The surface that the binder covers on the high-potential iron-sulfur protein of Endozoicomonas consists mostly of loops, with a smaller helical part. The binder is a 123-residue nanobody, and each chain is numbered sequentially rather than by an antibody scheme. Every structure and binding effect described here is predicted by computation, not measured.

The target sequence is: MDRRKFMQLGMACSLIPLISLDSAAETAPTGEVEEDETQAKALNYVRKASDAKDNPKYKEGNTCNNCMFFEPTKNNGCTLFAGRRVEQGGWCAAWNPKPA

The starting design is: EVQLLESGGGEVQPGGSLRLSCAASGFISYESVSSWYRQAPGKQREWVSIILPNGFTAYAESVKGRFTISRDNAKNTLYLQMSSLRAEDTAVYYCARLLHYKEDNEKYYTYYWGQGTLVTVKP

The two are predicted to dock like this:
């Protein structure tokens, strides 16, 4: 069940299976994204953008540092990875420019 | 108020197919980042698929080629087409939509989660 302990309430939880108890945003940036993780591999994440030169979606100059999902004020977190830290000089195939 | 409601879960035989839906209400759709996650009993929630505003999609290797994420912006609905289902796909499936907005010259990003829909693949 949920780590919030209320789903550990195995003695009283029979009436709440359909209630979303995790609706609040709670993510704190923890840990660094590793290139071999499932989502990182699926997004072709590399810690050094130059390693993506052969990726057809890569354009020189595009890095996490200028990506819309990068949050430098939150320990260099990336929202696509639930706020976990990425390399600012890295890149992934989900890169998008920051909105104006 | 943002509300996400998943549907389409159920019991299915191995090799079967299901289509999950996640209807969103309470906000204007701006082609947000949308994801599916799943959680089997006693396991950690794991990422399944993502679709970006520009149409880019990605999948966990374990579902690649069997699952297809899509959306219908006019209906503000996210889909997950699942085929060739296996016993290991049994889980509660959650949709998540990443929204952003500005307040006091700061951007806020938050995932909104649905309550989940159960998929059971019978052995």
């Amino acid at each position: 069940m949920d780590r919030r302990k209320f789903m550990q309430l195995g003695m009283a939880c029979s009436l709440i299976p359909l209630i979303s108890l995790d609706s609040a945003a709670e993510t704190a940036p923890t840990g660094e994204v590793e290139e071999d993780e499932t989502q990182a591999k699926a997004l072709n994440y590399v810690r050094k953008a130059s390693d993506a030169k052969d990726n057809p979606k890569y354009k020189e100059g595009n890095t996490c540092n200028n990506c819309m999902f990068f949050e430098p004020t939150k320990n260099n977190g990336c929202t696509l990875f639930a706020g976990r830290r990425v390399e600012q000089g890295g890149w992934c195939a989900a890169w998008n420019p920051k909105p104006a | 108020e943002v509300q996400l409601l998943e549907s389409g879960g159920g019991e299915v035989q191995p090799g079967g197919s299901l289509r999950l839906s996640c209807a969103a209400s309470g906000f204007i759709s701006y082609e947000s980042v949308s994801s599916w996650y799943r959680q089997a009993p006693g396991k950690q929630r794991e990422w399944v698929s993502i679709i970006l505003p520009n149409g880019f999609t990605a999948y966990a290797e374990s579902v690649k080629g069997r699952f297809t994420i899509s959306r219908d912006n006019a209906k503000n609905t996210l889909y997950l087409q699942m085929s060739s289902l296996r016993a290991e796909d049994t889980a509660v499936y959650y949709c998540a939509r990443l929204l952003h907005y500005k307040e006091d010259n700061e951007k806020y990003y938050t995932y909104y989660w649905g309550q989940g829909t159960l998929v059971t693949v019978k052995p």

At the outset, binder W47, in the framework, lies against helical T38, Q39 and A42 of the target. In CDR1, V33 meets target F69 and L80. In CDR2, L52 rests on target A94, F56 on L43, A93 and A94, and A58 on A42. In CDR3, L98 and Y109 both contact target T79. Each variant is built on, and compared with, the best design so far, called the baseline.

According to the model, Y59→K/Y109→L/Y111→V likely diminishes binding greatly. Beforehand, Y109 rests on target T79, while Y59 grazes target A42 and Y111 grazes T79 and L80. The variant has no reliable placement. Lost aromatic surface may be responsible, but the three changes cannot be separated.

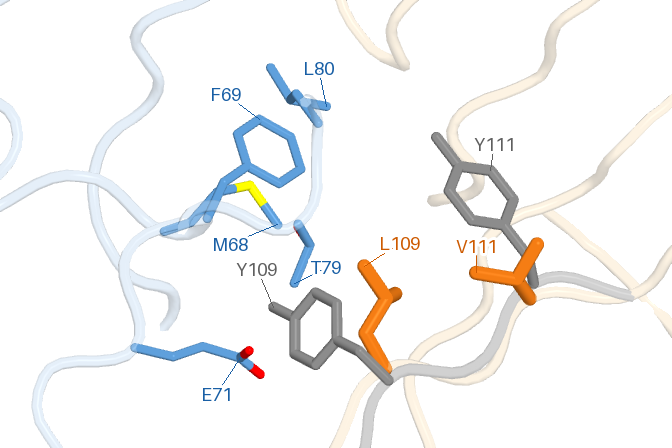
Y109→L/Y111→V is laid onto the earlier pose near target M68, F69, E71, T79 and L80, with old side chains gray, new ones orange and target residues blue. In every panel, a dashed line is a polar contact in that particular model; some don't hold up in repeat predictions, and the text doesn't count them.

The predicted affinity with F56→S marks a decline from the baseline. The phenylalanine covers target L43, A93 and A94, whereas the serine variant cannot be placed with confidence. A small polar side chain presumably cannot replace a ring on this nonpolar patch.

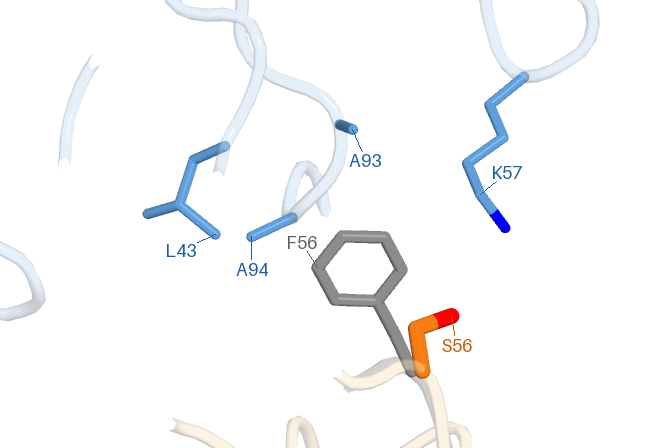
F56→S is laid onto the earlier pose beside target L43, K57, A93 and A94.

Modelled binding after L98→V is tentatively improved, and the change is kept. Both side chains contact target T79, but the nanobody shifts and its Y109 gains contact with target E71. The shorter valine may let CDR3 settle differently while preserving the nonpolar contact.

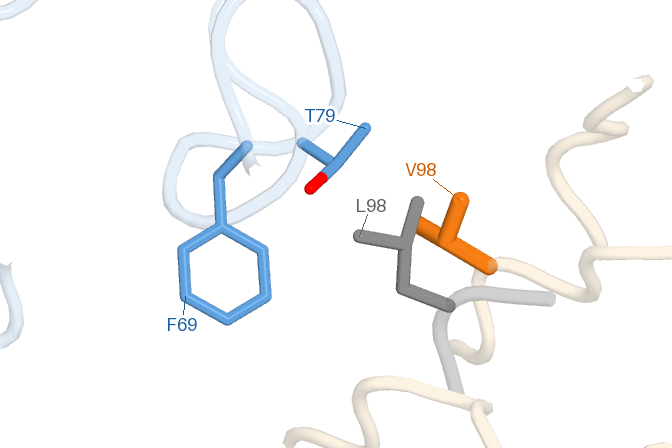
L98→V is shown with target F69 and T79.

Predicted affinity after Y109→L/Y111→T is sharply reduced. In the baseline, Y109 lies against target E71, K74 and T79, and Y111 meets target A82 and hydrogen-bonds to the backbone of G83. Without these tyrosines, no dependable complex emerges, perhaps because neither replacement matches their reach.

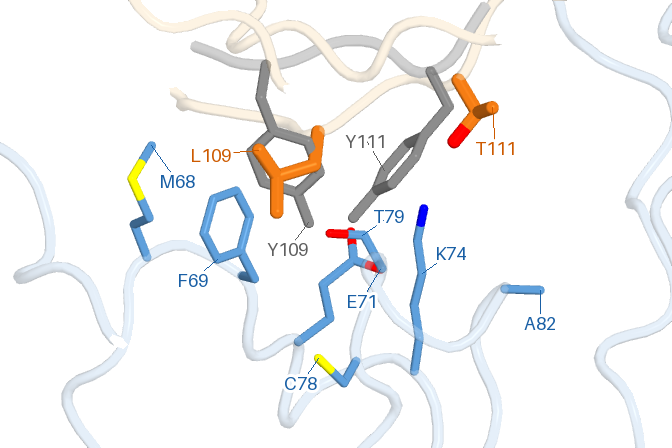
Y109→L/Y111→T is shown among target residues including E71, K74, T79 and A82.

The model suggests that P53→L/H100→R likely enhances binding, and both changes are carried forward. Position 53 has no stable target contact before or after, and position 100 trades packing on target T79 for a glancing touch of P99. The pose moves, but these contacts do not explain the gain.

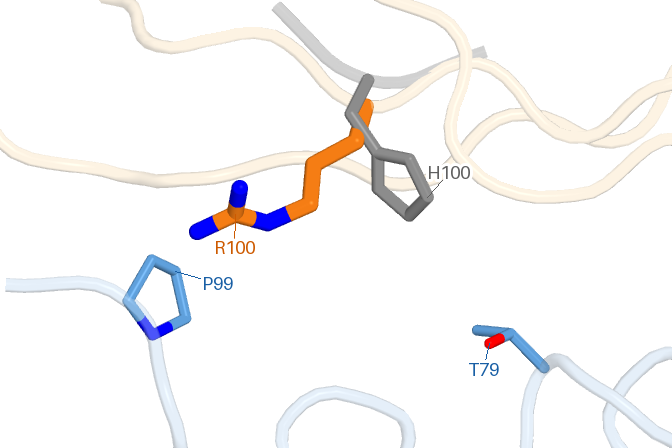
H100→R is shown with target T79 and P99.

For Y59→W, computed affinity falls below the baseline. Either ring only brushes target A42, so the larger indole adds no evident packing. The nanobody repositions, but the cause of the decline is unclear.

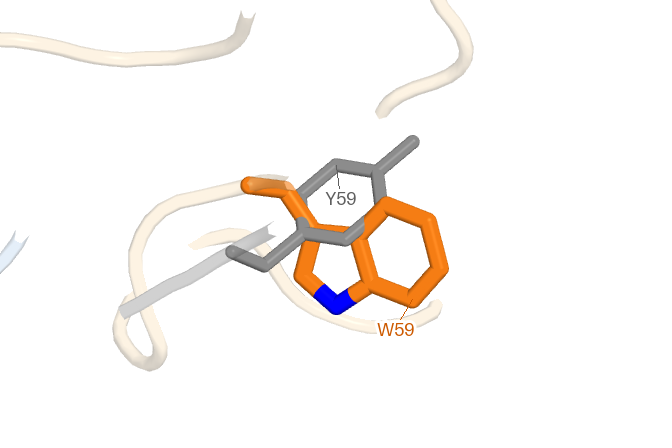
Y59→W is shown with no target residue close enough to draw.

Binding after L52→Y/K107→L is tentatively predicted to be much reduced. L52 now sits against target F69 and L80, K107 has no lasting contact, and the variant finds no convincing pose. A bulky tyrosine may crowd this hydrophobic spot, although a contribution from K107→L cannot be excluded.

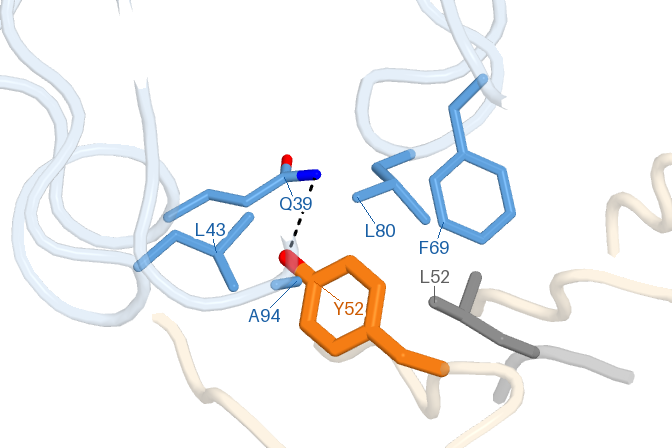
L52→Y is shown with target Q39, L43, F69, L80 and A94.

Expected affinity after I28→T is essentially unchanged, so the baseline stands. Although the pose shifts, neither residue steadily engages the target, which probably explains the tolerance for a more polar side chain here in CDR1.

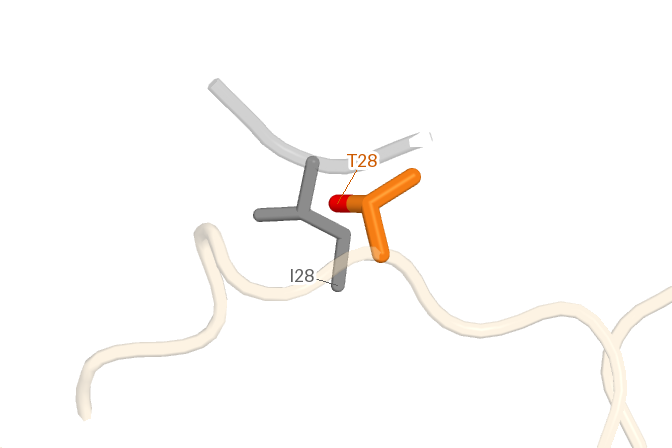
I28→T is shown without any nearby target residue.

By the model's account, I50→L/L52→V/R100→Y likely strengthens binding, and this variant becomes the baseline. L50 in CDR2 retains the contact with target L80 and adds L43, while V52 keeps target F69 but gives up L80. Position 100 still only skims target P99. The reshaped aliphatic pair may fit the hydrophobic surface better, though no single change is isolated.

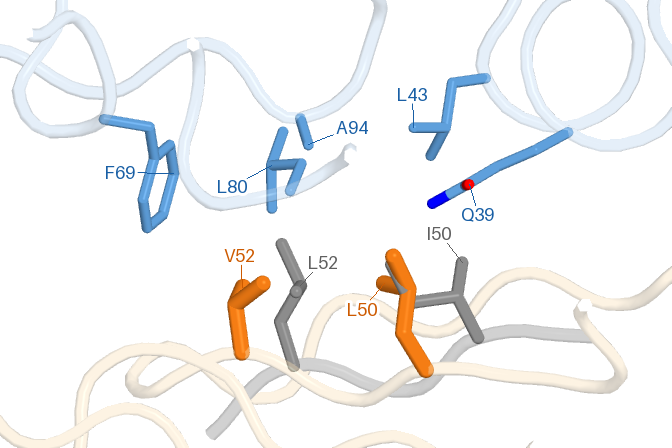
I50→L/L52→V is shown with target Q39, L43, F69, L80 and A94.

With F56→I/Y111→H, predicted affinity declines steeply from the baseline. F56 spans target L43, K57, A93 and A94, of which isoleucine, in a shifted pose, keeps only A94. Y111 hydrogen-bonds to target E71 and lies against T79 and A82, of which histidine keeps only A82. Both smaller residues cover less of the target, and either may account for the loss.

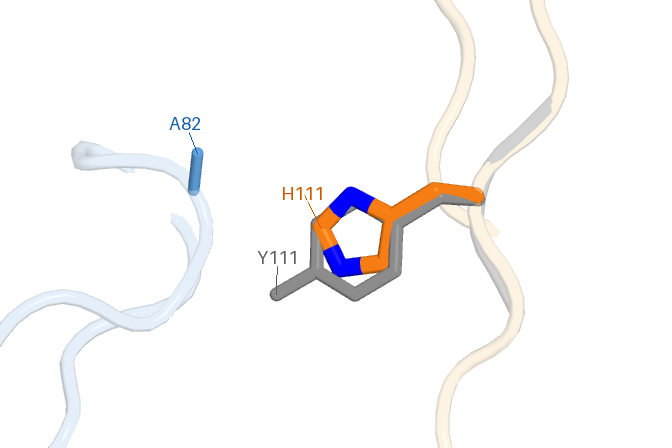
Y111→H is shown beside target A82, with the old binder laid onto the new pose.

Computed binding after G55→D/Y100→R/Y101→E/Y109→L appears improved, and all four changes are retained. Y109 hydrogen-bonds to the backbone of target M68 and contacts E71 and T79, whereas L109 forms a backbone hydrogen bond with target K74. Binder D55, R100 and E101 make no steady contact. As the pose moves, L50 loses its packing against target L80, and N54 its hydrogen bond to target N96, so the contacts leave the gain unexplained. Leucine is evidently acceptable at 109 in this setting, which casts suspicion on the Y111 changes that accompany it earlier.

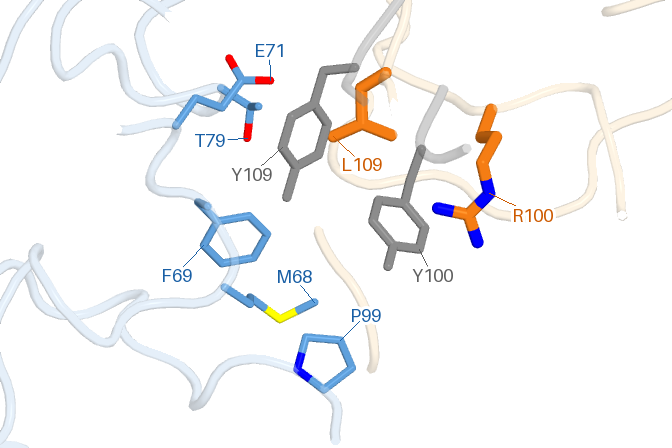
Y109→L/Y100→R is shown with target M68, F69, E71, T79 and P99.

Modelled affinity after E106→Y is about the same, and the change is not adopted. Neither glutamate nor tyrosine holds a target contact, consistent with a CDR3 position whose charge matters little.

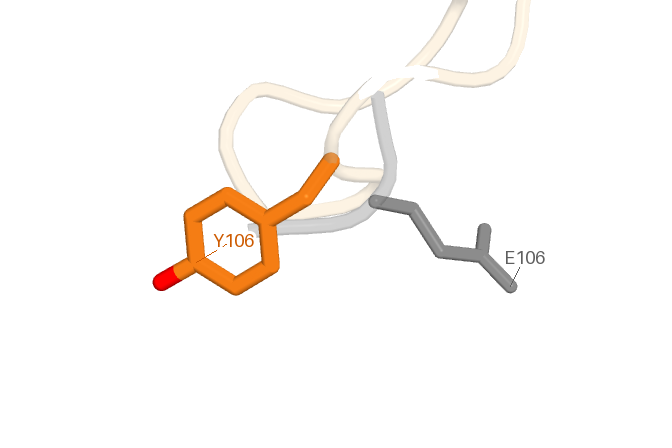
E106→Y is shown with the old binder laid onto the new pose and no target residue nearby.

The model indicates that Y111→T likely weakens binding severely. The tyrosine hydrogen-bonds to target E71 and lies across T79, A82 and G83, while threonine maintains none of these contacts. The nanobody shifts, and its S32 loses a hydrogen bond to target T79. This variant isolates position 111, and suggests that a hydroxyl alone is insufficient: the ring probably supplies both packing surface and the reach to the carboxylate.

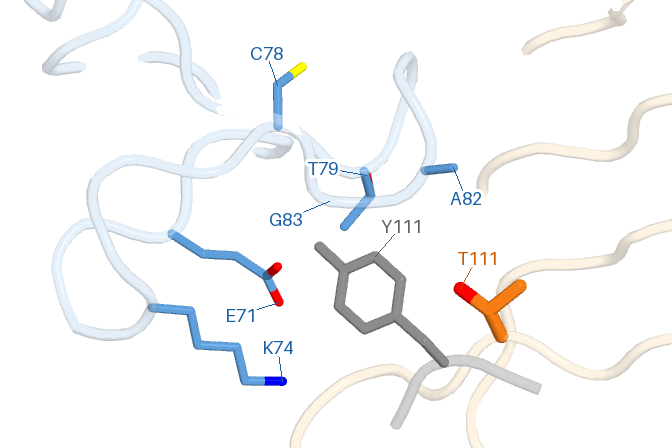
Y111→T is shown with target E71, K74, C78, T79, A82 and G83.

The affinity computed for L99→T/E106→Y lies far below the baseline. Neither position steadily touches the target, yet the pose changes. Binder A58 gains target L43 and R100 forms a salt bridge with target E71, but the hydrogen bonds from L109 to target K74 and from Y111 to E71 disappear. Since E106→Y alone is neutral, L99→T or the combination is implicated, possibly through the shape of CDR3.

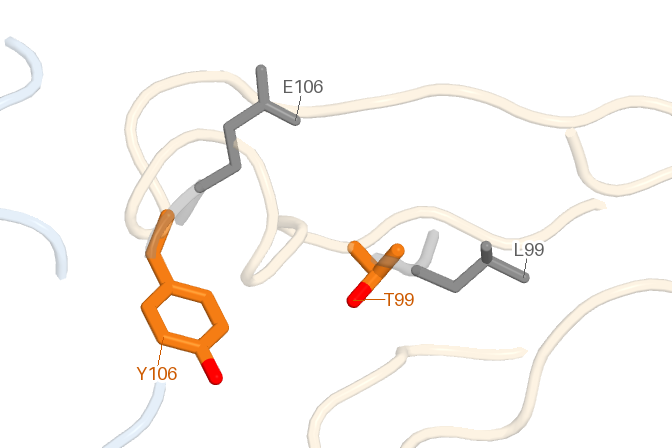
L99→T/E106→Y is shown with the old binder laid onto the new pose and no target residue in range.

Predicted binding after K107→S is reduced, tentatively. Neither residue has a persistent target contact, but the nanobody moves and loses the same two hydrogen bonds. New contacts from V33 to target F69, A58 to target L43 and Y111 to the target G83 backbone apparently do not compensate. The lysine may influence the loop indirectly.

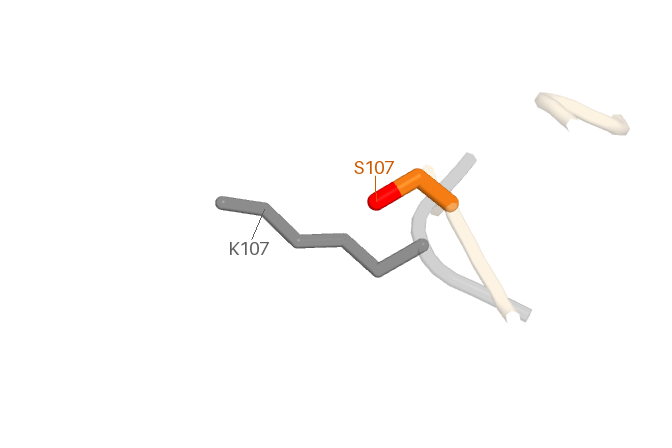
K107→S is shown with the old binder laid onto the new pose and no target residue close by.

Expected affinity after S32→I/V33→I/L50→W/Y111→W is greatly reduced. In the baseline, S32 hydrogen-bonds to target T79, V33 rests on T79 and L80, and L50 lightly touches target Q39, L43 and L80, while Y111 bonds to target E71. The variant yields no trustworthy pose. Every replacement is larger and two hydroxyls are removed, so crowding and lost hydrogen bonds are both plausible causes.

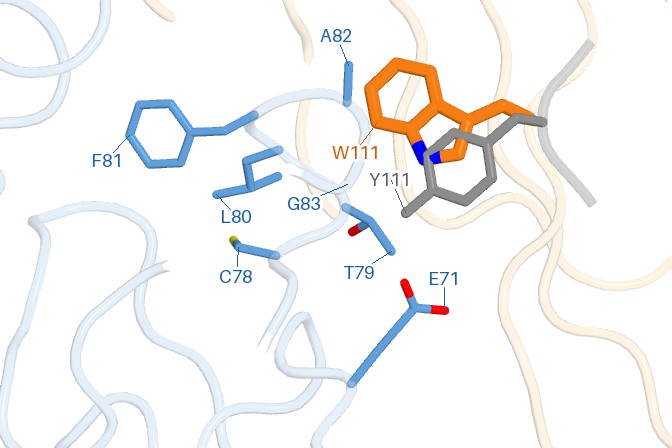
Y111→W is laid onto the earlier pose near target residues including E71, T79, A82 and G83.

Judging from the model, Y30→W/F56→Y/A58→M/V98→Y likely diminishes binding by a wide margin. Beforehand, Y30 contacts target M68, F56 covers its nonpolar patch, A58 grazes target A42 and L43, and V98 meets target T79. The enlarged variant cannot be reliably positioned. Excess bulk is a reasonable inference, but no one change can be blamed.

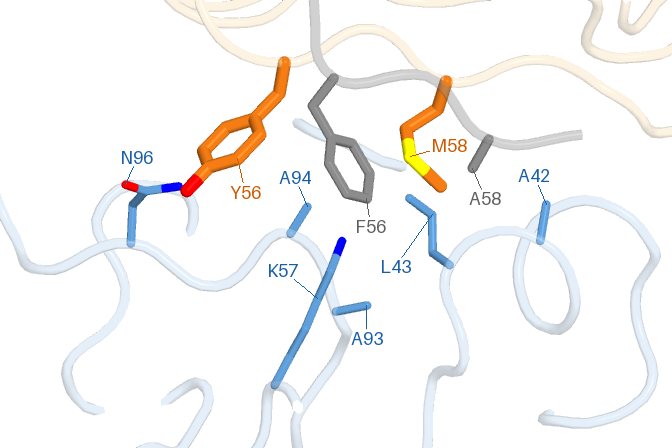
F56→Y/A58→M is shown with target A42, L43, K57, A93, A94 and N96.

For I28→T/N54→E/T110→E, the affinity prediction is a decline from the baseline. None of these positions steadily contacts the target in either design. In the altered pose, V33 exchanges target T79 for F69, and the hydrogen bonds from S32 to target T79 and from Y111 to target E71 are lost. I28→T is neutral on an earlier baseline, so the glutamates are the likelier cause.

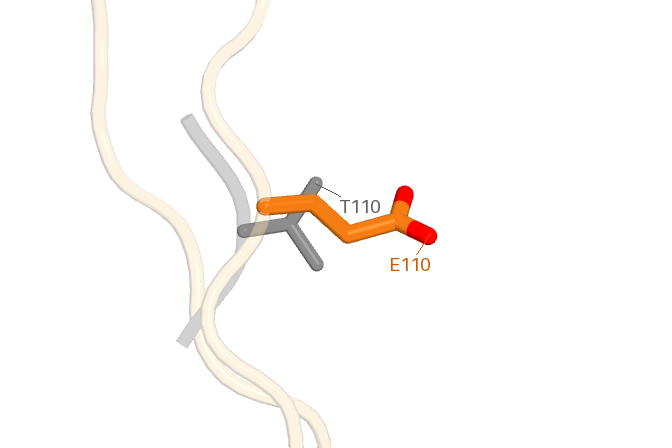
T110→E is shown with no target residue near enough to include.

The best design overall therefore carries I50→L/L52→V/P53→L/G55→D/L98→V/H100→R/Y101→E/Y109→L. It is predicted to bind far better than the starting design, and its interface is modelled with confidence.

Its sequence is: EVQLLESGGGEVQPGGSLRLSCAASGFISYESVSSWYRQAPGKQREWVSLIVLNDFTAYAESVKGRFTISRDNAKNTLYLQMSSLRAEDTAVYYCARVLREKEDNEKYLTYYWGQGTLVTVKP

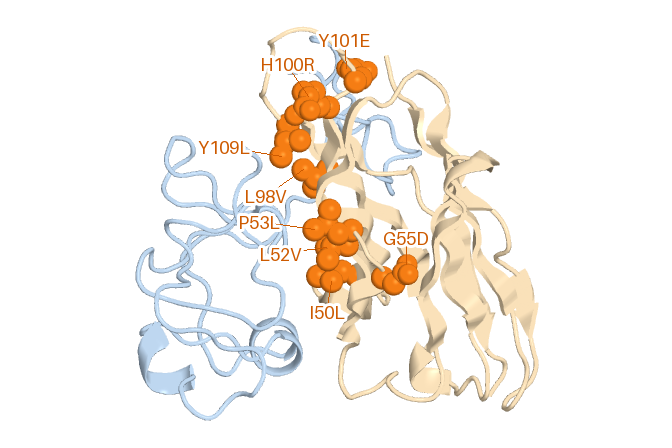
The whole final complex is shown with the target pale blue, the binder pale orange and side chains that differ from the start as orange spheres.

Against this target, the predictions favor two aromatic anchors on the binder: a phenylalanine at 56 over target L43, A93 and A94, and a tyrosine at 111 that hydrogen-bonds to target E71 while covering T79, A82 and G83. They favor compact side chains around target F69, T79 and L80, namely binder valines at 33, 52 and 98 and a hydrogen-bonding serine at 32. The interface is completed by W47 on the target's helical part, Y30 and L53 on target M68, and the backbone hydrogen bond between L109 and target K74, although none of these is tested alone.

The predictions disfavor shrinking either anchor or enlarging several interface residues at once. They also counsel care at CDR3 positions such as 99 and 107, which make no steady contact themselves, since variants that lose the bond from binder Y111 to target E71 are consistently predicted to bind less well.